Client: The target is large ribosomal subunit protein eL30 from Candidatus Verstraetearchaeota: MDISKELKIAMSTGKVEIGFKTSLKAINNKKAKLIIVASNIPEKMKSKIEAKCNNVPIYIFPGTSWELGSVCGRPHMVSTVAIIDPGESSILKIKEG

The starting antibody Fv is: VH: QVQLVQSGAEVKKPGASVKVSCKASGYTSTDSYIHWVRQAPGQGLEWMGRIRTNGDGIKYAPRLQDRVTMTRDTSTSTVYMELSSLRSEDTAVYYCARWLGERNEGFDYWGQGTTVTVSS VL: DVVMTQSPLSLPVTLGQPASISCKSSQSLLDDDGETYLNWFQQRPGQSPRRLIYEVSKRDSGVPDRFSGSGSGTDFTLKISRVEAEDVGVYYCMQRYYQVLTFGQGTRLEIK

Co-folded model of the target and the binder:
Amino acid sequence: MDISKELKIAMSTGKVEIGFKTSLKAINNKKAKLIIVASNIPEKMKSKIEAKCNNVPIYIFPGTSWELGSVCGRPHMVSTVAIIDPGESSILKIKEG
Amino acid sequence: QVQLVQSGAEVKKPGASVKVSCKASGYTSTDSYIHWVRQAPGQGLEWMGRIRTNGDGIKYAPRLQDRVTMTRDTSTSTVYMELSSLRSEDTAVYYCARWLGERNEGFDYWGQGTTVTVSS
Amino acid sequence: DVVMTQSPLSLPVTLGQPASISCKSSQSLLDDDGETYLNWFQQRPGQSPRRLIYEVSKRDSGVPDRFSGSGSGTDFTLKISRVEAEDVGVYYCMQRYYQVLTFGQGTRLEIK
């Protein structure tokens, strides 16, 4: 699976929260189905996500916040993304191993 | 200790290309970035782009993206910056600088600089 | 692109006196968990740039404690508590939050 490609499809055809605060909000509101984190996410932020995610799976993106930001089409670093609606993507299948 | 050693000075004519190398020593194939920053005579620093040393990850400055290419040779721990269609305004000292991919430190080591002179 | 604006551009200082350099960004450098991506560099005459300060206020190894950084969001300051002769050079701020990295114009520090 090309995670970058599937994330782009999810952003264009589904619903994705981009950013740490908005992703945490999606988790707290029980809307998130998958959390994607950059490989260089600070420990404090990762711990906050782990404490609140319950049964929502967490996937470590194989790139830094630079690469994740670029994949998300953002002009800045992105540490965290929450998938709410996969749309036409297969992104939720990343957890089927 | 970490060192970034760049290739020697170049004199070029307008319209030519230049390829500058930056060889890392004192650390091995660590996931990091090499950035290129240039400085025209008497001027400030201009970021040109970055290349990830162990994986996909290239970003060019928009003003240069049509003329700059960055490549790497992981077997020699060397990155290359090539600038094509040279103009007199490209006369500058070209620096490479290291950025660790996992760390929030940014540009902890710089190469010695490579002077590129573009003259007719 | 994020514009980084330094002031002053030229800073003559008497030996032993303090110096202060301002850097302002056109956009906030603060991420949504409170991290701020602003570095300071020193370039002595004829040398490569050297990192002085990262993450606004963290001194790099071997940087004297007379150098300090502060600020938040869009407004940042580099201070030298007592200027020494070896401090002559050009000082640059740089943002690294955005994909396209940008530097301030530089502040030339000279002994008067």
């Amino acid at each position: 699976m090309d995670i970058s490609k599937e994330l782009k499809i999810a952003m264009s055809t589904g619903k994705v929260e981009i950013g740490f605060k908005t992703s945490l909000k999606a988790i707290n509101n029980k809307k998130a189905k998958l959390i994607i984190v950059a490989s260089n996410i600070p420990e404090k932020m990762k711990s906050k996500i782990e404490a609140k995610c319950n049964n929502v799976p967490i996937y470590i993106f194989p790139g830094t916040s630079w690469e994740l930001g670029s994949v998300c089409g953002r002009p800045h670093m992105v540490s965290t993304v929450a998938i709410i609606d996969p749309g036409e993507s297969s992104i939720l299948k990343i957890k089927e191993g | 200790q970490v060192q970034l050693v760049q290739s020697g000075a170049e004199v070029k004519k307008p319209g030519a290309s230049v390829k500058v190398s930056c060889k890392a020593s004192g650390y091995t194939s660590t996931d990091s970035y090499i950035h290129w920053v240039r400085q025209a005579p008497g001027q400030g620093l201009e970021w040109m782009g970055r290349i990830r040393t162990n994986g996909d990850g290239i970003k060019y400055a928009p003003r240069l993206q049509d003329r700059v290419t960055m490549t790497r040779d992981t077997s020699t721990s060397t990155v290359y910056m090539e600038l094509s269609s040279l103009r007199s305004e490209d006369t500058a000292v070209y620096y490479c600088a290291r950025w660790l991919g996992e760390r929030n430190e940014g540009f902890d080591y710089w190469g010695q600089g490579t002077t590129v002179t573009v003259s007719s | 692109d994020v514009v980084m604006t330094q002031s002053p551009l030229s800073l003559p200082v008497t030996l032993g006196q303090p110096a202060s350099i301002s850097c302002k960004s056109s956009q906030s450098l603060l991420d949504d968990d409170g991290e701020t991506y602003l570095n300071w560099f020193q370039q002595r005459p004829g040398q490569s740039p050297r990192r002085l300060i990262y993450e606004v206020s963290k001194r790099d190894s071997g940087v004297p404690d007379r150098f300090s950084g502060s600020g938040s969001g869009t407004d940042f300051t580099l201070k030298i508590s007592r200027v020494e002769a070896e401090d002559v050079g050009v000082y640059y701020c740089m943002q690294r939050y955005y994909q396209v990295l940008t530097f301030g114009q530089g502040t030339r520090l000279e002994i008067k």

Where do they meet?

Consultant: H: and L: mark the antibody's heavy and light chains, each numbered sequentially; unprefixed residues are the target's. Both chains gather around Trp66, on a helix, while H:Tyr33 hydrogen-bonds to nearby Thr64 and Glu67. CDR-L3 follows the loop from Pro75 to Met77, and CDR-L1 reaches the helical residues Phe20, Lys21 and Met45. All structures and outcomes here are computed, with nothing measured in a lab.

Client: What does the first trial, H:R52H/L:Y97K, do?

Consultant: It brings a large predicted loss. H:Arg52 only grazes Pro62, Gly63 and Glu67, whereas L:Tyr97 lies against His76 and Met77 and shares a backbone hydrogen bond with Met77. The variant cannot be placed reliably on the target. Losing the aromatic packing is a plausible cause, but the two edits cannot be separated.

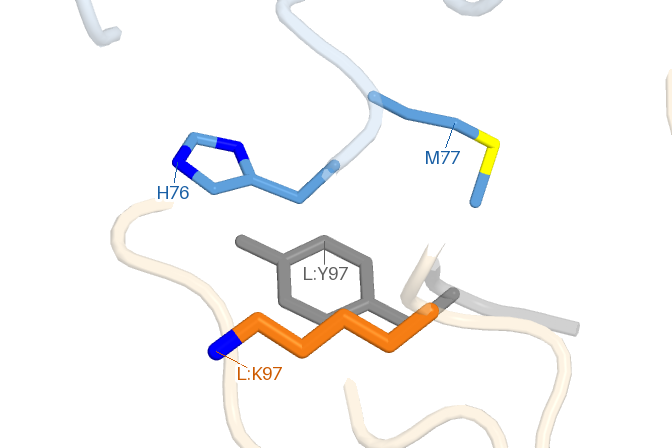
L:Y97K beside His76 and Met77, with the old side chain gray, the new one orange and target residues blue. These views use one predicted model apiece and draw its polar contacts as dashes; the description keeps to bonds found in a majority of the models.

Client: And L:D33W?

Consultant: Predicted affinity is much higher, and this becomes the incumbent, the design that further edits build on. Both side chains at this CDR-L1 position touch Phe20 and Met45, but a broad indole probably suits that greasy surface better than a carboxylate. Elsewhere, H:Tyr33 gains packing against Thr64, and L:Gln99 loses a hydrogen bond to Ser70.

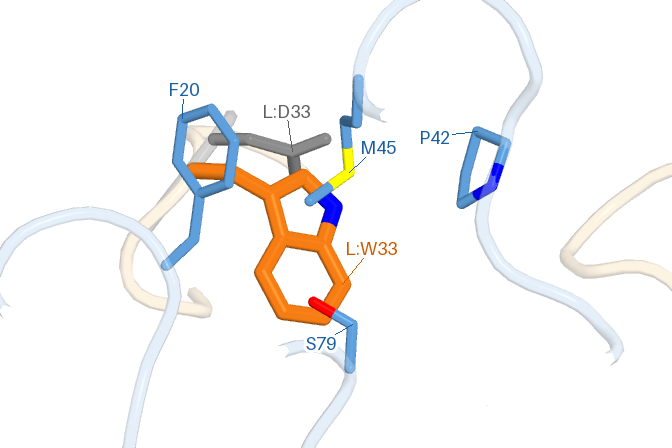
L:D33W with Phe20, Pro42, Met45 and Ser79.

Client: What about H:Y33F, in CDR-H1?

Consultant: The predicted effect is negative. Phenylalanine still rests on Trp66, but tyrosine's hydrogen bonds to Thr64 and Glu67 disappear, along with its Thr64 packing. The hydroxyl seems to tie the ring to these polar neighbours.

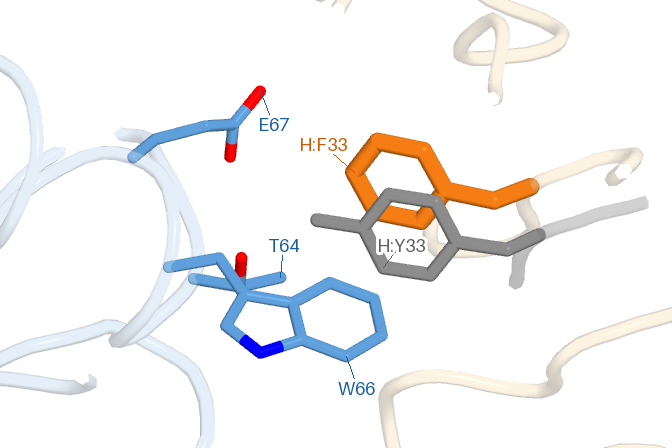
H:Y33F with Thr64, Trp66 and Glu67.

Client: How does H:R103S fare?

Consultant: Predicted affinity decreases sharply. This CDR-H3 arginine leans on Pro42, while serine finds no lasting contact. The binder shifts, and H:Tyr33 stops packing against Thr64, so the long side chain may help hold the overall orientation.

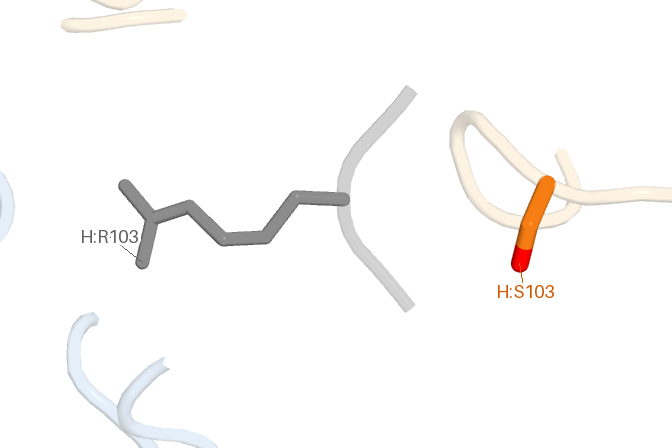
H:R103S, with the old binder laid onto the new pose and no target residue near enough to draw.

Client: What happens with L:Y37V?

Consultant: It is predicted to be very harmful. The CDR-L1 tyrosine sits against Met77, and with valine no dependable arrangement of the complex emerges. A short, branched side chain may be unable to reach the methionine.

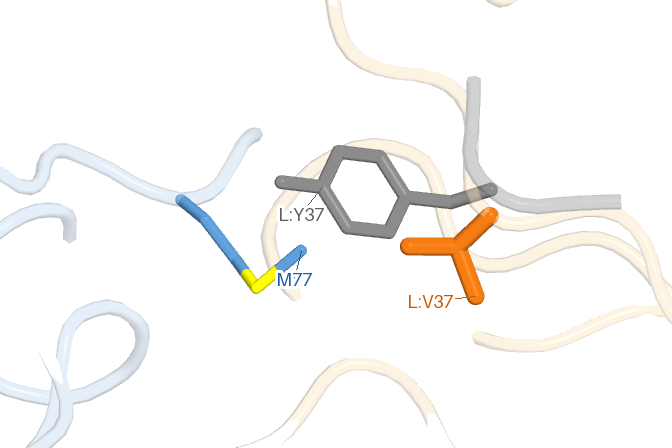
L:Y37V near Met77, with the variant laid onto the earlier design's pose.

Client: And the pair H:G57D/H:W99D?

Consultant: That is a predicted gain, and both edits join the incumbent. In CDR-H2, glycine hardly reaches Glu67; aspartate presses against it despite their like charges, and H:Arg52 gains a salt bridge to Glu67. In CDR-H3, H:Trp99 has no steady contact by this stage, whereas aspartate touches Trp66. The salt bridge may outweigh the repulsion, but neither edit can take the credit alone.

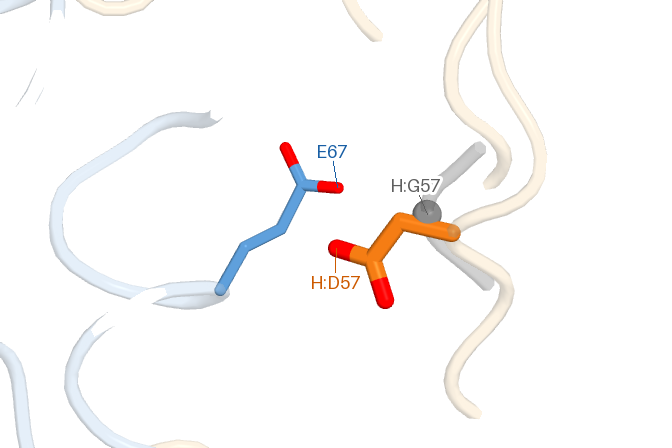
H:G57D beside Glu67.

Client: What does H:Y33K do?

Consultant: Predicted affinity is far lower. Lysine keeps contact with Trp66 but gives up tyrosine's hydrogen bond and packing with Thor64, while L:Gln99 picks up Ser70. As with phenylalanine, touching Trp66 appears insufficient without the link to Thor64.

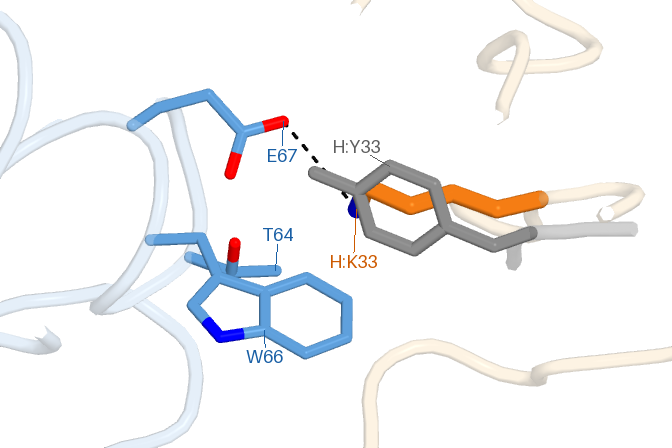
H:Y33K with Thr64, Trp66 and Glu67.

Client: How about H:D57N?

Consultant: Predicted affinity is about the same, so the incumbent stays. Asparagine keeps the packing against Glu67 and removes the like charge, which suggests that the repulsion costs little.

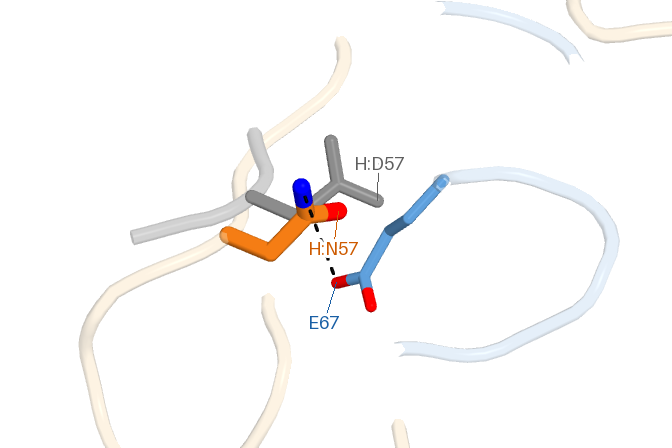
H:D57N beside Glu67.

Client: And reversing the charge, with H:D57K?

Consultant: The predicted effect is neutral, and aspartate remains. Lysine also lies against Glu67, but forms no salt bridge with it. Opposite charges need not pair just because they are neighbours.

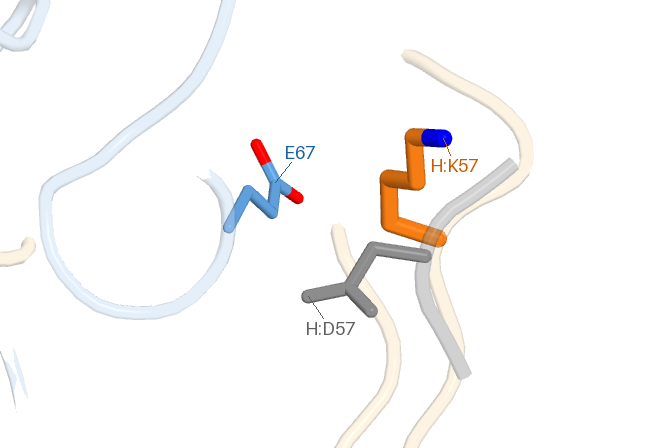
H:D57K beside Glu67.

Client: What comes of H:R52F?

Consultant: A predicted loss. The CDR-H2 arginine's salt bridge with Glu67 goes, and phenylalanine makes no stable contact in its place. Here the positive charge does seem to matter.

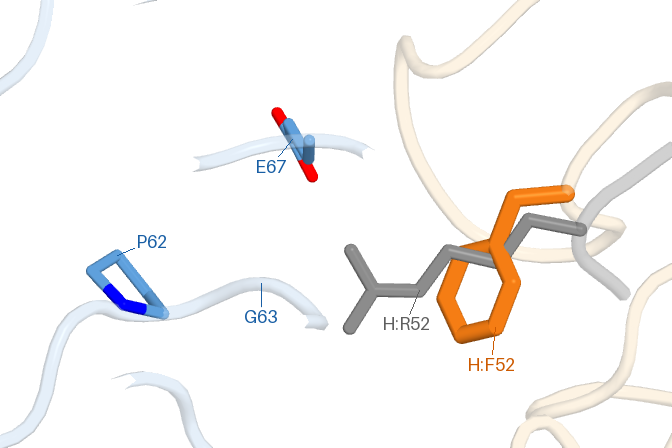
H:R52F with Pro62, Gly63 and Glu67.

Client: How does L:D32W/L:R96F compare?

Consultant: The predicted effect is strongly negative. L:Asp32 nestles against Phe20 and Lys21 and hydrogen-bonds to their backbone; tryptophan retains only the Lys21 packing. In CDR-L3, phenylalanine keeps arginine's Trp66 contact and adds Met77, but the binder moves and H:His35 loses Trp66. The missing backbone bonds may be responsible, though this trial isolates neither edit.

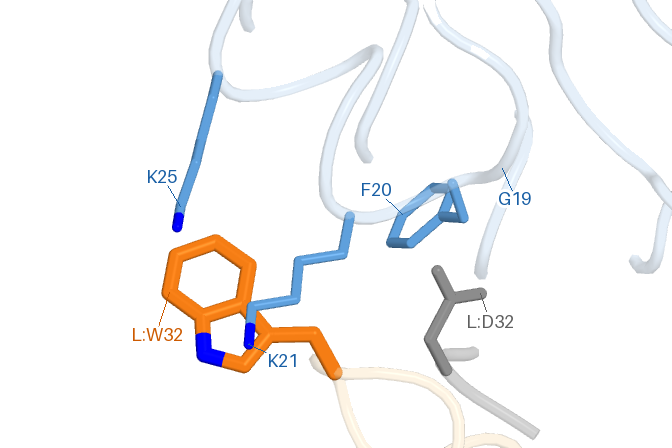
L:D32W with Gly19, Phe20, Lys21 and Lys25.

Client: What about H:D57H?

Consultant: It is predicted to be harmless, with no benefit, and is not kept. Histidine meets Glu67 without aspartate's negative charge. With acid, amide, amine and imidazole performing alike, this position appears indifferent to charge.

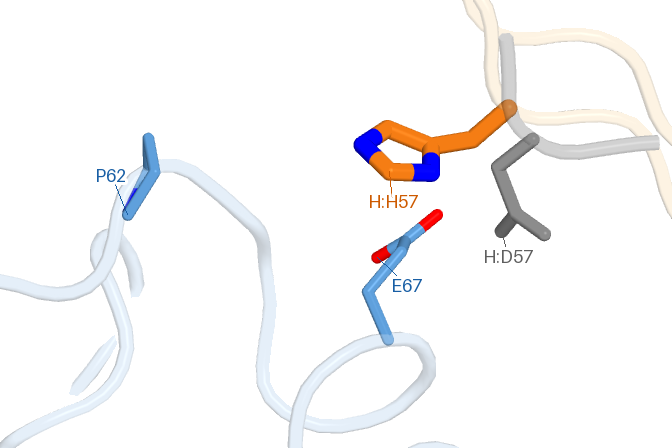
H:D57H with Pro62 and Glu67.

Client: And H:G101I, in CDR-H3?

Consultant: Predicted affinity increases, making this the incumbent. Glycine offers a backbone hydrogen bond to Asn40; isoleucine trades it for packing against Asn40 and Thor64. Even polar residues present surface to cover, and the closer fit probably repays the lost bond.

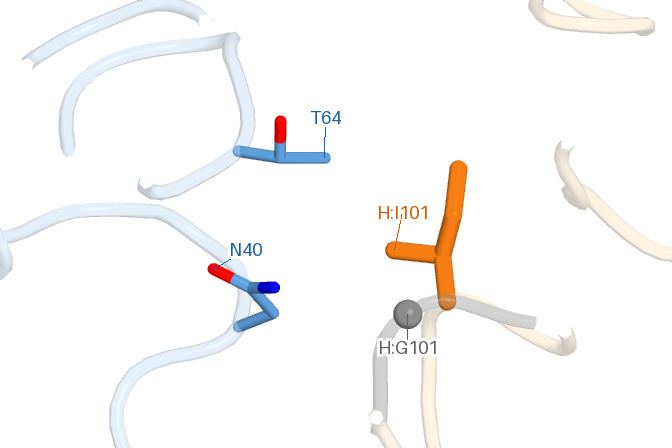
H:G101I with Asn40 and Thr64.

Client: What does L:Y37M do?

Consultant: Predicted affinity is essentially unchanged, so tyrosine stays. Methionine preserves the Met77 contact. Elsewhere, L:Trp33 exchanges Lys44 for Ser79, and H:Asp99 regains a Trp66 contact absent from the incumbent. Taken with valine, this suggests that reach matters more than an aromatic ring.

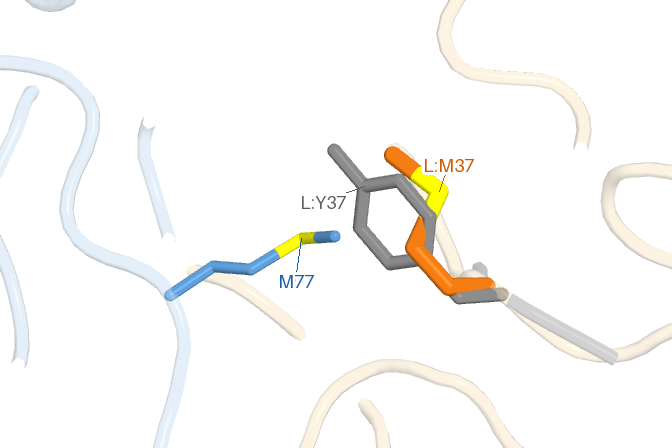
L:Y37M beside Met77.

Client: How does L:Q99L fare?

Consultant: There is no real predicted gain or loss, and the incumbent stands. Leucine loses glutamine's hydrogen bond to the Trp66 backbone, but keeps the Trp66 and Pro75 packing and the backbone bond with Pro75. It also touches Ser70 and His76, while the L:Arg96 backbone gains a hydrogen bond to Trp66. These changes may cancel out.

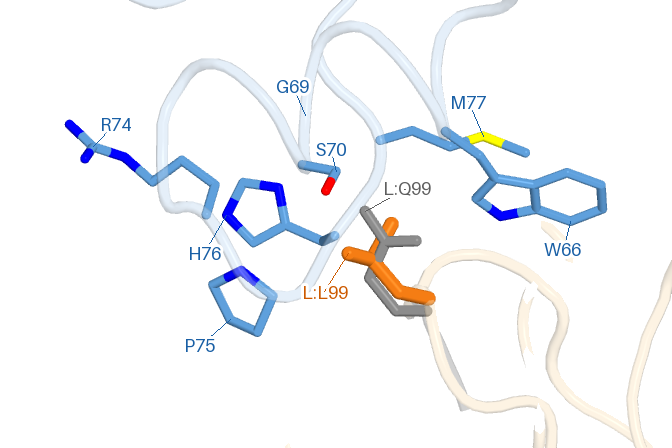
L:Q99L with target residues including Trp66, Ser70, Pro75 and His76.

Client: And its CDR-L3 neighbour, L:Y98F?

Consultant: The predicted effect is negligible, and the edit is not carried forward. Either ring rests on Pro75 and His76, and the hydrogen bond to Trp66 comes from the binder's backbone, so the hydroxyl looks dispensable.

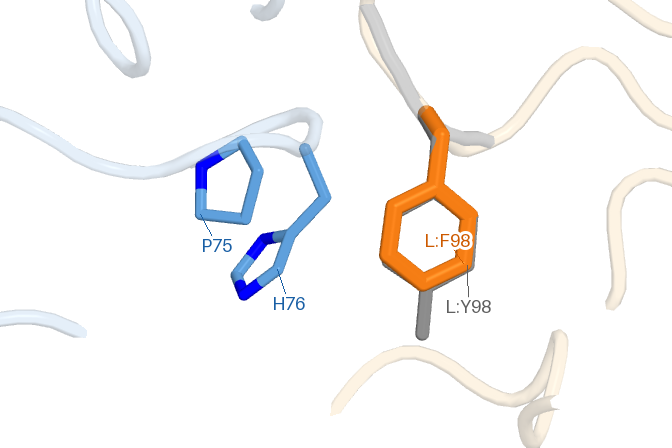
L:Y98F with Pro75 and His76.

Client: Which design ranks highest overall?

Consultant: The one carrying H:G57D/H:W99D/H:G101I/L:D33W, whose predicted affinity is much higher than the start's and whose interface is modelled with confidence: VH: QVQLVQSGAEVKKPGASVKVSCKASGYTSTDSYIHWVRQAPGQGLEWMGRIRTNGDDIKYAPRLQDRVTMTRDTSTSTVYMELSSLRSEDTAVYYCARDLIERNEGFDYWGQGTTVTVSS VL: DVVMTQSPLSLPVTLGQPASISCKSSQSLLDDWGETYLNWFQQRPGQSPRRLIYEVSKRDSGVPDRFSGSGSGTDFTLKISRVEAEDVGVYYCMQRYYQVLTFGQGTRLEIK

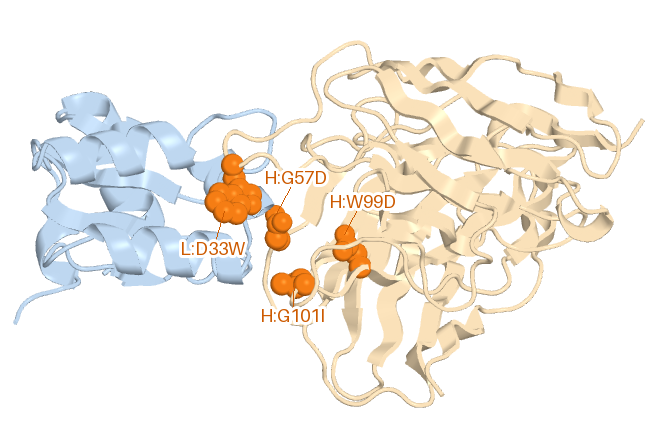
The whole final complex, with the target pale blue, the binder pale orange and side chains that differ from the start as orange spheres.

Client: So what does this target want from a binder?

Consultant: The predictions favor surrounding Trp66 with both chains while engaging the patches beside it. On the heavy chain, that means H:Tyr33 with its hydroxyl on Thr64, H:Arg52 paired with Glu67, and hydrophobic H:Ile101 over Asn40 and Thr64. On the light chain, they favor a large aromatic, L:Trp33, over Phe20 and Met45, and a side chain at L:37 long enough to reach Met77, such as tyrosine or methionine. L:Asp32 and L:Tyr97 look worth preserving, though that evidence comes only from paired edits.

There is latitude among polar residues at H:57, and room for phenylalanine at L:98 or leucine at L:99, where the backbone keeps its hydrogen bonds. The predictions argue against cutting H:Tyr33's link to Thor64, removing the salt bridge, or shortening L:Tyr37 to valine or H:Arg103 to serine.